The target is the bacterial chaperone NapD.

Target sequence: MPIFSYLAIPEKNAVDEMCAELEATPHCEVITADKKEVVILVTDTPDNDTEEKLQQQLKNIKSLQSLSMTFGHADEELTREAQG

Starting minibinder: QNFYEFLAWEILAKYGDDLREVLIKAMETVERKAKNTKDPEKRRYYEMLYLVFRNLLRGVEEVLRSQ

Computed backbone of the complex, before any changes:
């Protein structure tokens, strides 16, 4: 069950469009504050295939200026070879 | 991780006050998701996200204070 978080920066004057597109996208939780200049996106997908397709979909959103992963995978914490 | 240090600096230059508020709301959101889920592995993921956001928030607050 992949859970990822991202910092999403919208294109100029496109924050409402970006949020609308993200909120309409399955498996996406959009977190904003009053100024609504930057957004945190949390994704919670049922499997890796759905997660991969979601990332491709997010890449195609034109209202996004940048999408930077703030926490992703947590594979080490998901018990898969977490030895450092 | 160096990645989050880089984000904090450049993002803080432009979005510092908003980022602080968004991180606080994100912590509340994932805390609520952790509390409400019946899946213990999903709960663990959201608890880890809470810690990640808290660390980012502390970094944001430290940089804002030093400005």
């Amino acid at each position: 069950m992949p859970i990822f978080s991202y910092l999403a920066i919208p294109e100029k004057n496109a924050v409402d469009e970006m949020c609308a597109e993200l909120e309409a996208t399955p498996h996406c939780e959009v977190i904003t504050a009053d100024k609504k200049e930057v957004v945190i996106l949390v994704t919670d997908t049922p499997d890796n295939d759905t997660e991969e397709k979601l990332q491709q979909q997010l890449k195609n959103i034109k209202s996004l200026q940048s999408l930077s992963m703030t926490f992703g995978h947590a594979d080490e914490e998901l018990t898969r070879e977490a030895q450092g | 991780q160096n990645f989050y240090e880089f984000l904090a600096w450049e993002i803080l230059a432009k979005y510092g006050d908003d980022l602080r508020e968004v991180l606080i709301k994100a912590m509340e959101t994932v805390e609520r998701k952790a509390k409400n889920t019946k899946d213990p592995e999903k709960r663990r993921y959201y608890e880890m996200l809470y810690l990640v956001f808290r660390n980012l928030l502390r970094g944001v607050e430290e940089v804002l204070r030093s400005q």

All structures and binding effects here are computed rather than measured, so any of them could be mistaken.

Mutant L19M/K42Y: predicted affinity is down from the starting design. On the binder's first helix, M19 settles against target V38, which the leucine only grazes. On the second helix, Y42 keeps the lysine's contact with target M1 and adds target I3, but gives up the salt bridge to target D44. Losing that charge pair may cost more than the extra packing returns, though the two mutations aren't tested separately. Neither is kept.

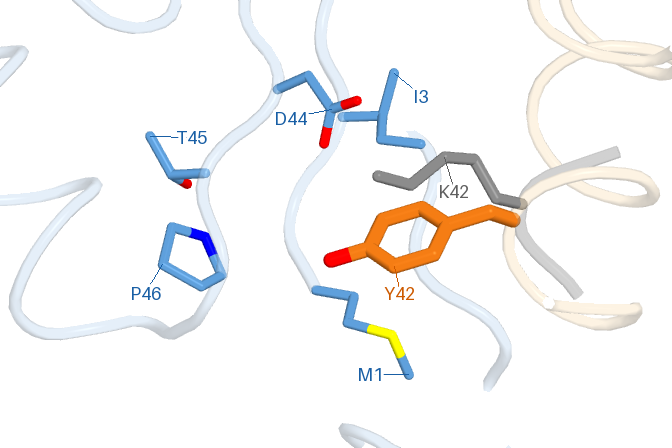
K42Y, with the old side chain in gray, the new one in orange, and target residues including M1, I3 and D44 in blue. In every panel, a dashed line is a polar contact in that particular model; the description keeps to bonds found in a majority of the models.

Next is the binder carrying D18Y/L23W, which is predicted to fall far short of the best design so far. Y18 retains the aspartate's hydrogen bonds to the backbone of target E37 and V38 and adds others to target T32 and K35, while W23 still rests on target I40. Elsewhere, however, binder Y15, A26 and T29 lose their packing against target I9, I40 and E29, respectively. My reading is that the added bulk keeps the first helix from seating properly.

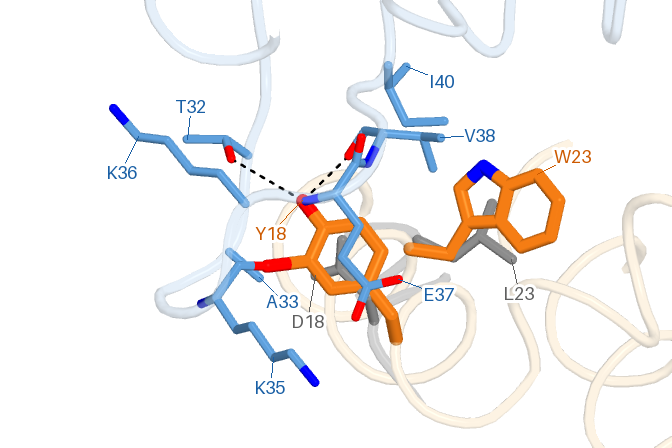
D18Y/L23W beside target T32, A33, K35 through V38, and I40.

There is reason to expect that I11M/L23R/F53Q makes binding to NapD much weaker. In the starting design, binder I11 covers target L7 and I9, binder L23 meets target I40, and binder F53 lies across target S5, I40 and V42. The mutant can't be placed reliably, so there are no new contacts to compare. Putting a charge and a polar amide against these mostly hydrophobic strands is a plausible cause.

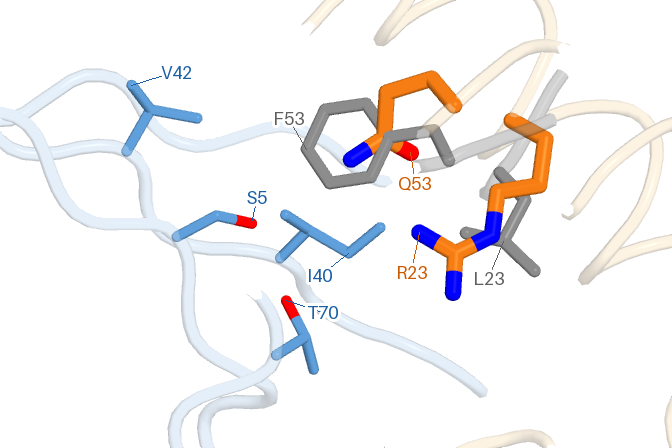
F53Q and L23R with target S5, I40, V42 and T70.

For Y15F/A26L/Y45E, computed affinity goes down. F15 loses target I9, L26 keeps the alanine's partners, target I31 and I40, and E45 only skims target M1 and I3, where the tyrosine packs against both and against target L78. The whole binder also shifts, with its R32 gaining a salt bridge to target E29 and its L23 leaving target I40. With that much movement, I wouldn't blame any single mutation.

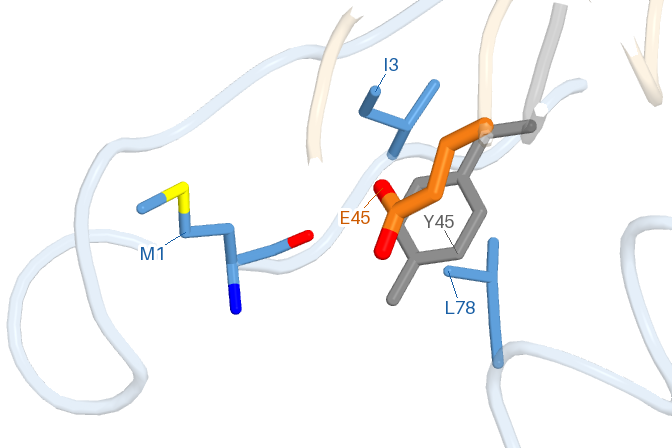
Y45E with target M1, I3 and L78.

The binder carrying F3V/Y15F/K33N roughly matches the best design so far in predicted binding. Binder position 3 hardly reaches target T70 with either residue, and F15 again loses target I9 while staying on target E37 and V38. N33 replaces the salt bridge to target E29 with a hydrogen bond, and neighboring binder R32 takes over the charge pairing, which may explain the even result. The starting design stays in place.

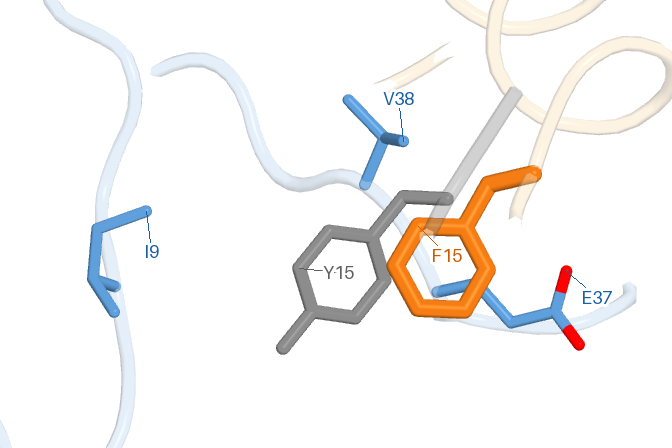
Y15F with target I9, E37 and V38.

Expect V22Y/F53V to weaken binding considerably. Binder V22 normally nestles among target I31, T32, A33, V38 and I40, and binder F53 covers the adjoining strand surface. No trustworthy bound arrangement emerges for the mutant. Tyrosine may be too large for the first site and valine too short for the second, but that is an inference from the old contacts alone.

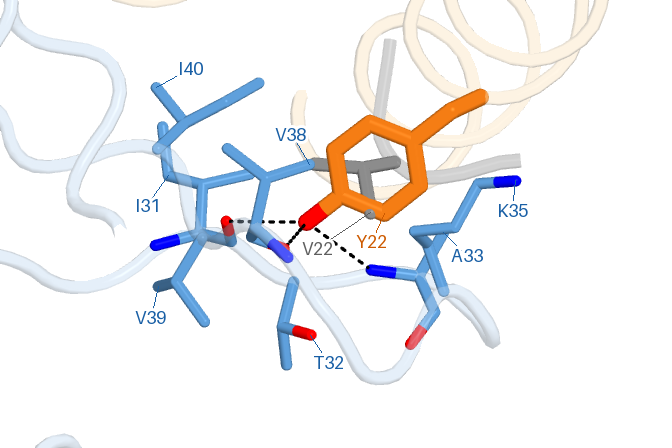
V22Y among target residues including I31, T32, A33, V38 and I40.

Mutant L49P/F53I: predicted affinity is sharply down. P49 holds on to target F71 and picks up target I3, but loses the leucine's contacts with target S5 and V42. I53 makes no consistent contact, so both positions let go of those same two target residues. Proline also lacks the backbone NH that a helix uses for hydrogen bonding, so it could be distorting the second helix as well.

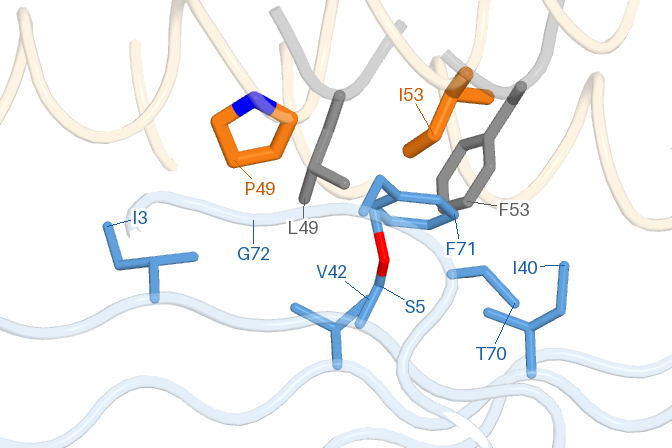
L49P/F53I with target residues including I3, S5, I40, V42 and F71.

With I11A/Y45A, the binder is predicted to do about as well as the best design so far. A11 loses the isoleucine's packing on target L7 and I9, leaving only a faint touch on the former. A45 gives up target M1 and L78 but sits against target I3 and H73. Apparently the two large side chains can go together at little net cost, although a gain at one site could mask a loss at the other. The pair isn't adopted.

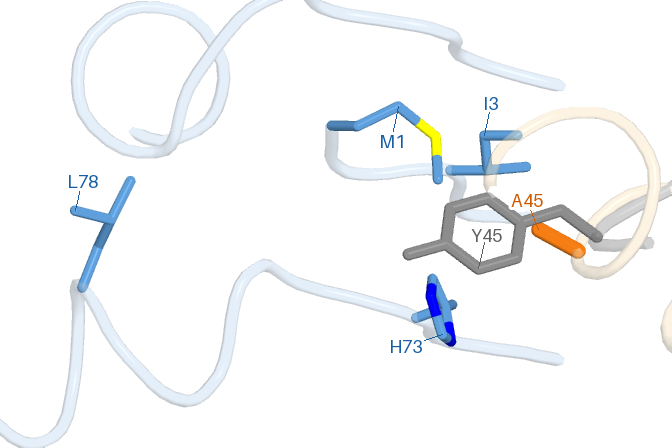
Y45A with target M1, I3, H73 and L78.

There is reason to expect much weaker binding from F3L/Y15K/A26W. The prediction doesn't settle on a dependable pose, so only the original contacts offer clues. Binder F3 is peripheral, binder Y15 packs against target I9, E37 and V38, and binder A26 faces target I31 and I40. Tryptophan may not fit where alanine does, and lysine may be a poor substitute for the ring at 15, even with target E37 nearby.

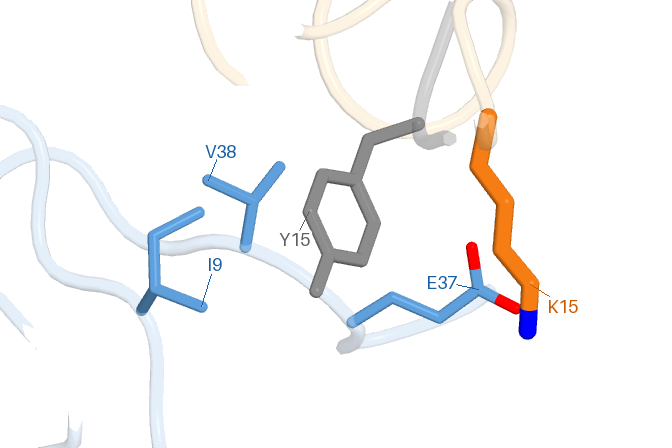
Y15K, with the mutant laid onto the earlier design's pose, beside target I9, E37 and V38.

For I11V/Y45A, modelled affinity goes up. A45 again trades target M1 and L78 for target H73 while keeping target I3, and V11 only brushes target L7. New packing appears elsewhere, with binder Y4, L19 and K42 meeting target F71, V38 and I3, respectively. This mutant differs from I11A/Y45A only at position 11, so valine seems preferable to alanine there, perhaps because its size helps the rest of the binder settle. Both mutations carry forward in what is now the best design so far.

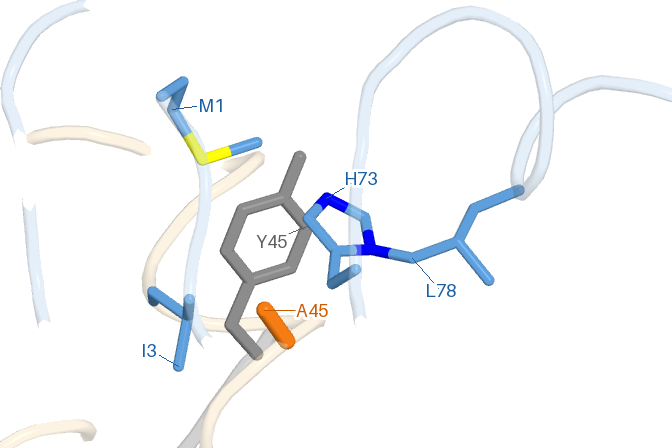
Y45A in the I11V/Y45A mutant, with target M1, I3, H73 and L78.

Adding Q1S/K35R/D39S gives a binder predicted to outperform the best design so far. S1 comes just within reach of target R80, position 35 has no stable target contact before or after, and loop position 39 stays at the fringe of target M1. The mutations make the binder's net charge more positive, which might suit this acidic target, but the contacts don't explain the gain. All three are kept.

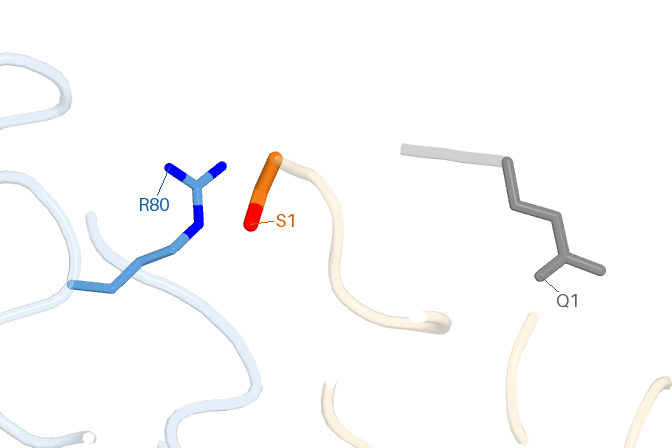
Q1S near target R80, with the old binder laid onto the new pose.

R32Q/L49M/F53Y is expected to make binding neither stronger nor weaker. M49 covers target S5, V42 and F71 just as leucine does. Y53 preserves the ring's packing on target S5 and I40 and adds a hydrogen bond to that serine. Meanwhile Q32 drops a marginal contact with target E29, binder T29 and K33 stop packing on that glutamate, and binder K42 stops packing on target D44. The mutant isn't kept, but it suggests position 53 tolerates a change that preserves the aromatic ring.

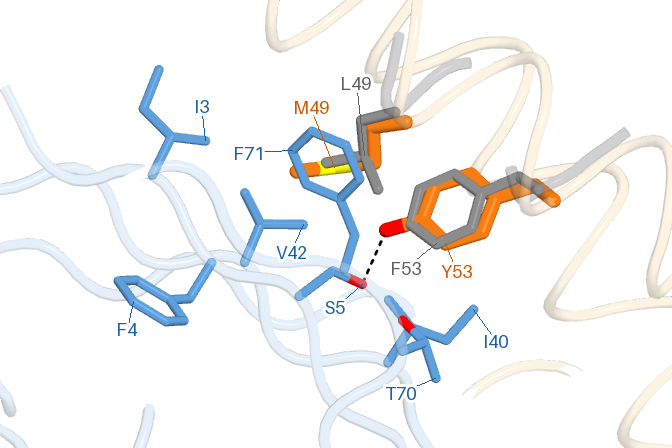
L49M and F53Y with target residues including S5, I40, V42 and F71.

Mutant F6Y/L49M: predicted affinity is up. M49 reaches target F4 in addition to the leucine's partners, target S5, V42 and F71, and a long, flexible side chain plausibly suits this spread of strand residues. Y6 has no lasting contact, whereas the phenylalanine grazes target S68. Next door, the binder's L7 now packs against the target's L7, although some packing on target I40 and E29 is lost. Either mutation could be responsible, and both join the best design so far.

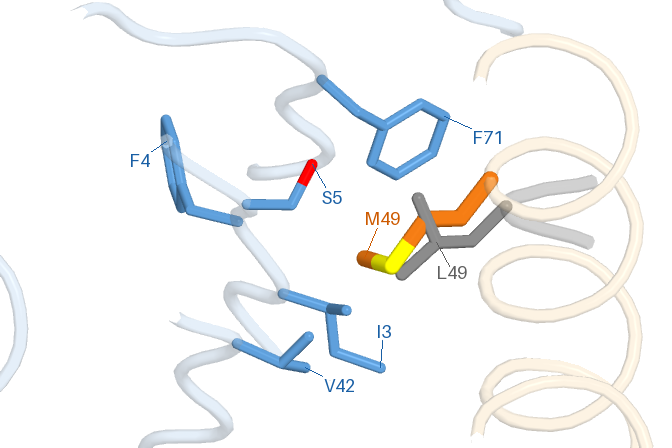
L49M with target I3, F4, S5, V42 and F71.

The version carrying Y4F/E5D/R44I comes out level with the best design so far in computed binding. Binder Y4 only just touches target M69 beforehand, and none of the three new residues engages NapD consistently. Binder L23 regains its contact with target I40, with no evident benefit. A flat result is reasonable for positions so loosely involved, and the mutations are left behind.

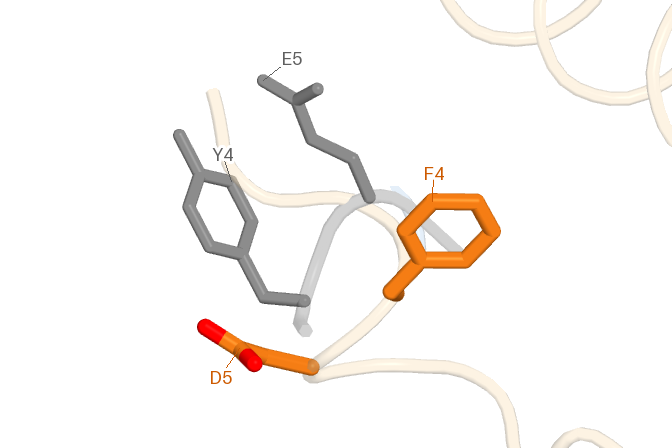
Y4F and E5D, with the old binder laid onto the new pose and no target residue close enough to draw.

There is reason to expect that L19I/L23V/M48F makes binding far weaker. The mutated positions keep their partners: 19 on target V38, 23 at the edge of target I40, and 48 on target F71. Around them, binder V11, K25 and A45 lose target I9, A33 and I3, respectively, while binder E21, V22 and T29 gain packing. Those exchanges don't account for so large a drop. Two more beta-branched residues could strain the first helix, or F48 could alter how the second sits.

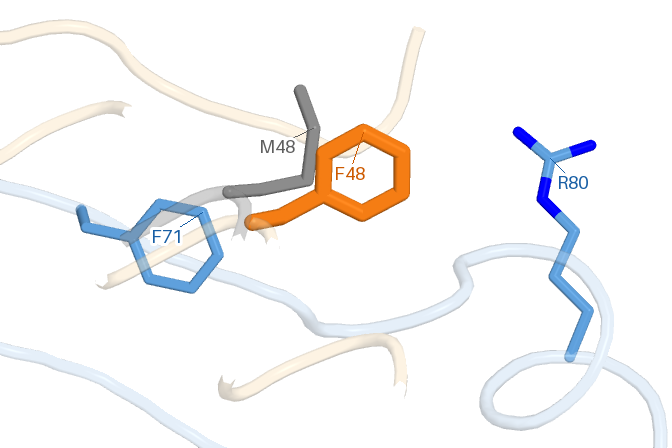
M48F with target F71 and R80.

For N2S/V22L/M49L, predicted affinity is down. S2 loses a backbone hydrogen bond with target Q83, and going back to L49 gives up target F4. L22 adds target V38 and V39 to the valine's contacts, but binder D18 and L19 stop packing on target V38, and binder L56 leaves target T70. The larger residue at 22 may be gaining contacts at its neighbors' expense, though the reversal at 49 could matter too. None of these is retained.

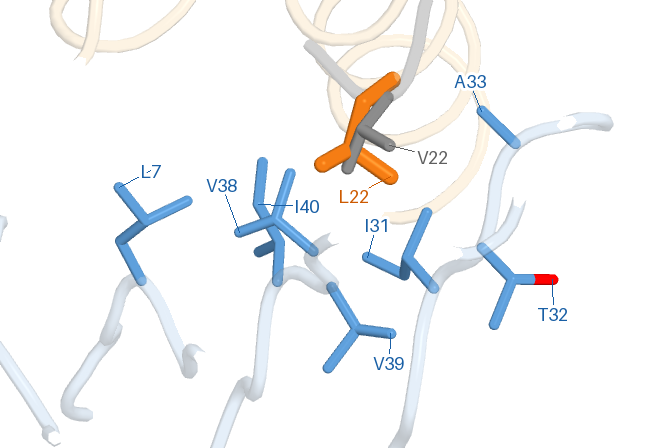
V22L among target residues including I31, T32, A33, V38, V39 and I40.

The binder carrying N2S/E5P is predicted to bind about as well as the best design so far. S2 again loses the hydrogen bond with target Q83, while P5 lightly touches target T70 where the glutamate has no regular partner. Binder V22 and L23 pick up target V39 and I40, respectively. That hydrogen bond therefore looks dispensable, which points toward V22L or M49L as the trouble in the previous mutant. This pair isn't carried forward.

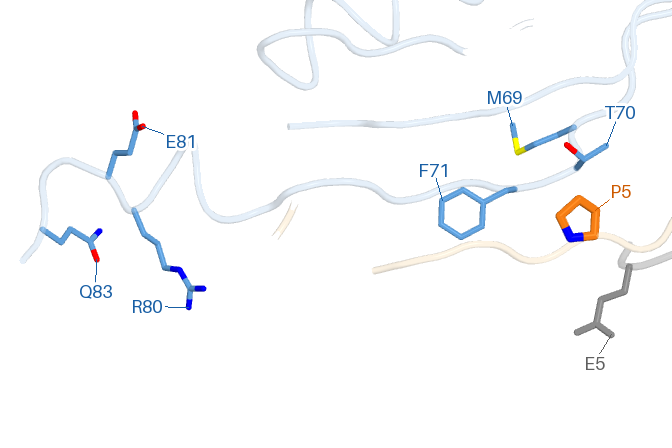
E5P with target residues including M69, T70, F71 and Q83.

The best design overall is the starting binder with Q1S/F6Y/I11V/K35R/D39S/Y45A/L49M. It is predicted to bind far better than the start, and its interface is modelled with confidence.

Final sequence: SNFYEYLAWEVLAKYGDDLREVLIKAMETVERKARNTKSPEKRRAYEMMYLVFRNLLRGVEEVLRSQ

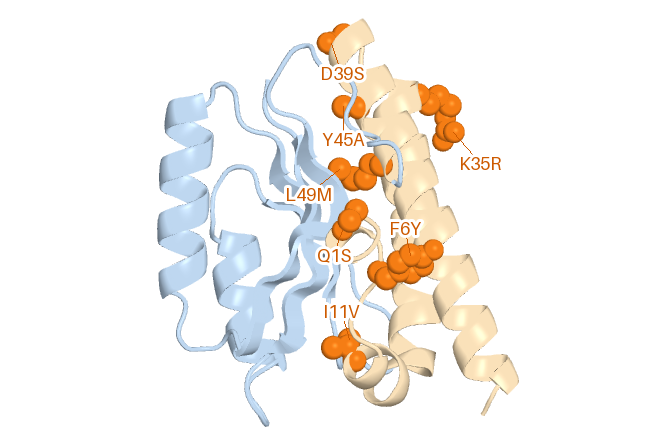
The whole final complex, with NapD in pale blue, the binder in pale orange, and side chains that differ from the start as orange spheres.

What the predictions favor against NapD is a pair of helices laying closely fitted hydrophobic side chains across its strands. On the binder's first helix, that means compact V22 and A26 against target I31 and I40, V11 and Y15 over target I9, and leucines at 19 and 23. On the second, it means an aromatic ring at 53 over target S5 and I40, and methionines at 48 and 49 against target F71, with alanine sufficient at 45. Polar contacts border this patch: binder D18 bonds to the backbone of target E37 and V38, binder K33 pairs with target E29, and binder K42 and Y46 both engage target D44.

The predictions argue against extra bulk at binder positions 18, 22 and 26, replacing L23, putting proline at 49, or removing the ring at 15 or 53. Those warnings all come from combined mutations, so treat them as tendencies. The binder's N-terminal residues look more forgiving. Wherever you mutate, check the rest of the interface too, because a side chain that gains contacts of its own can still come with weaker predicted binding.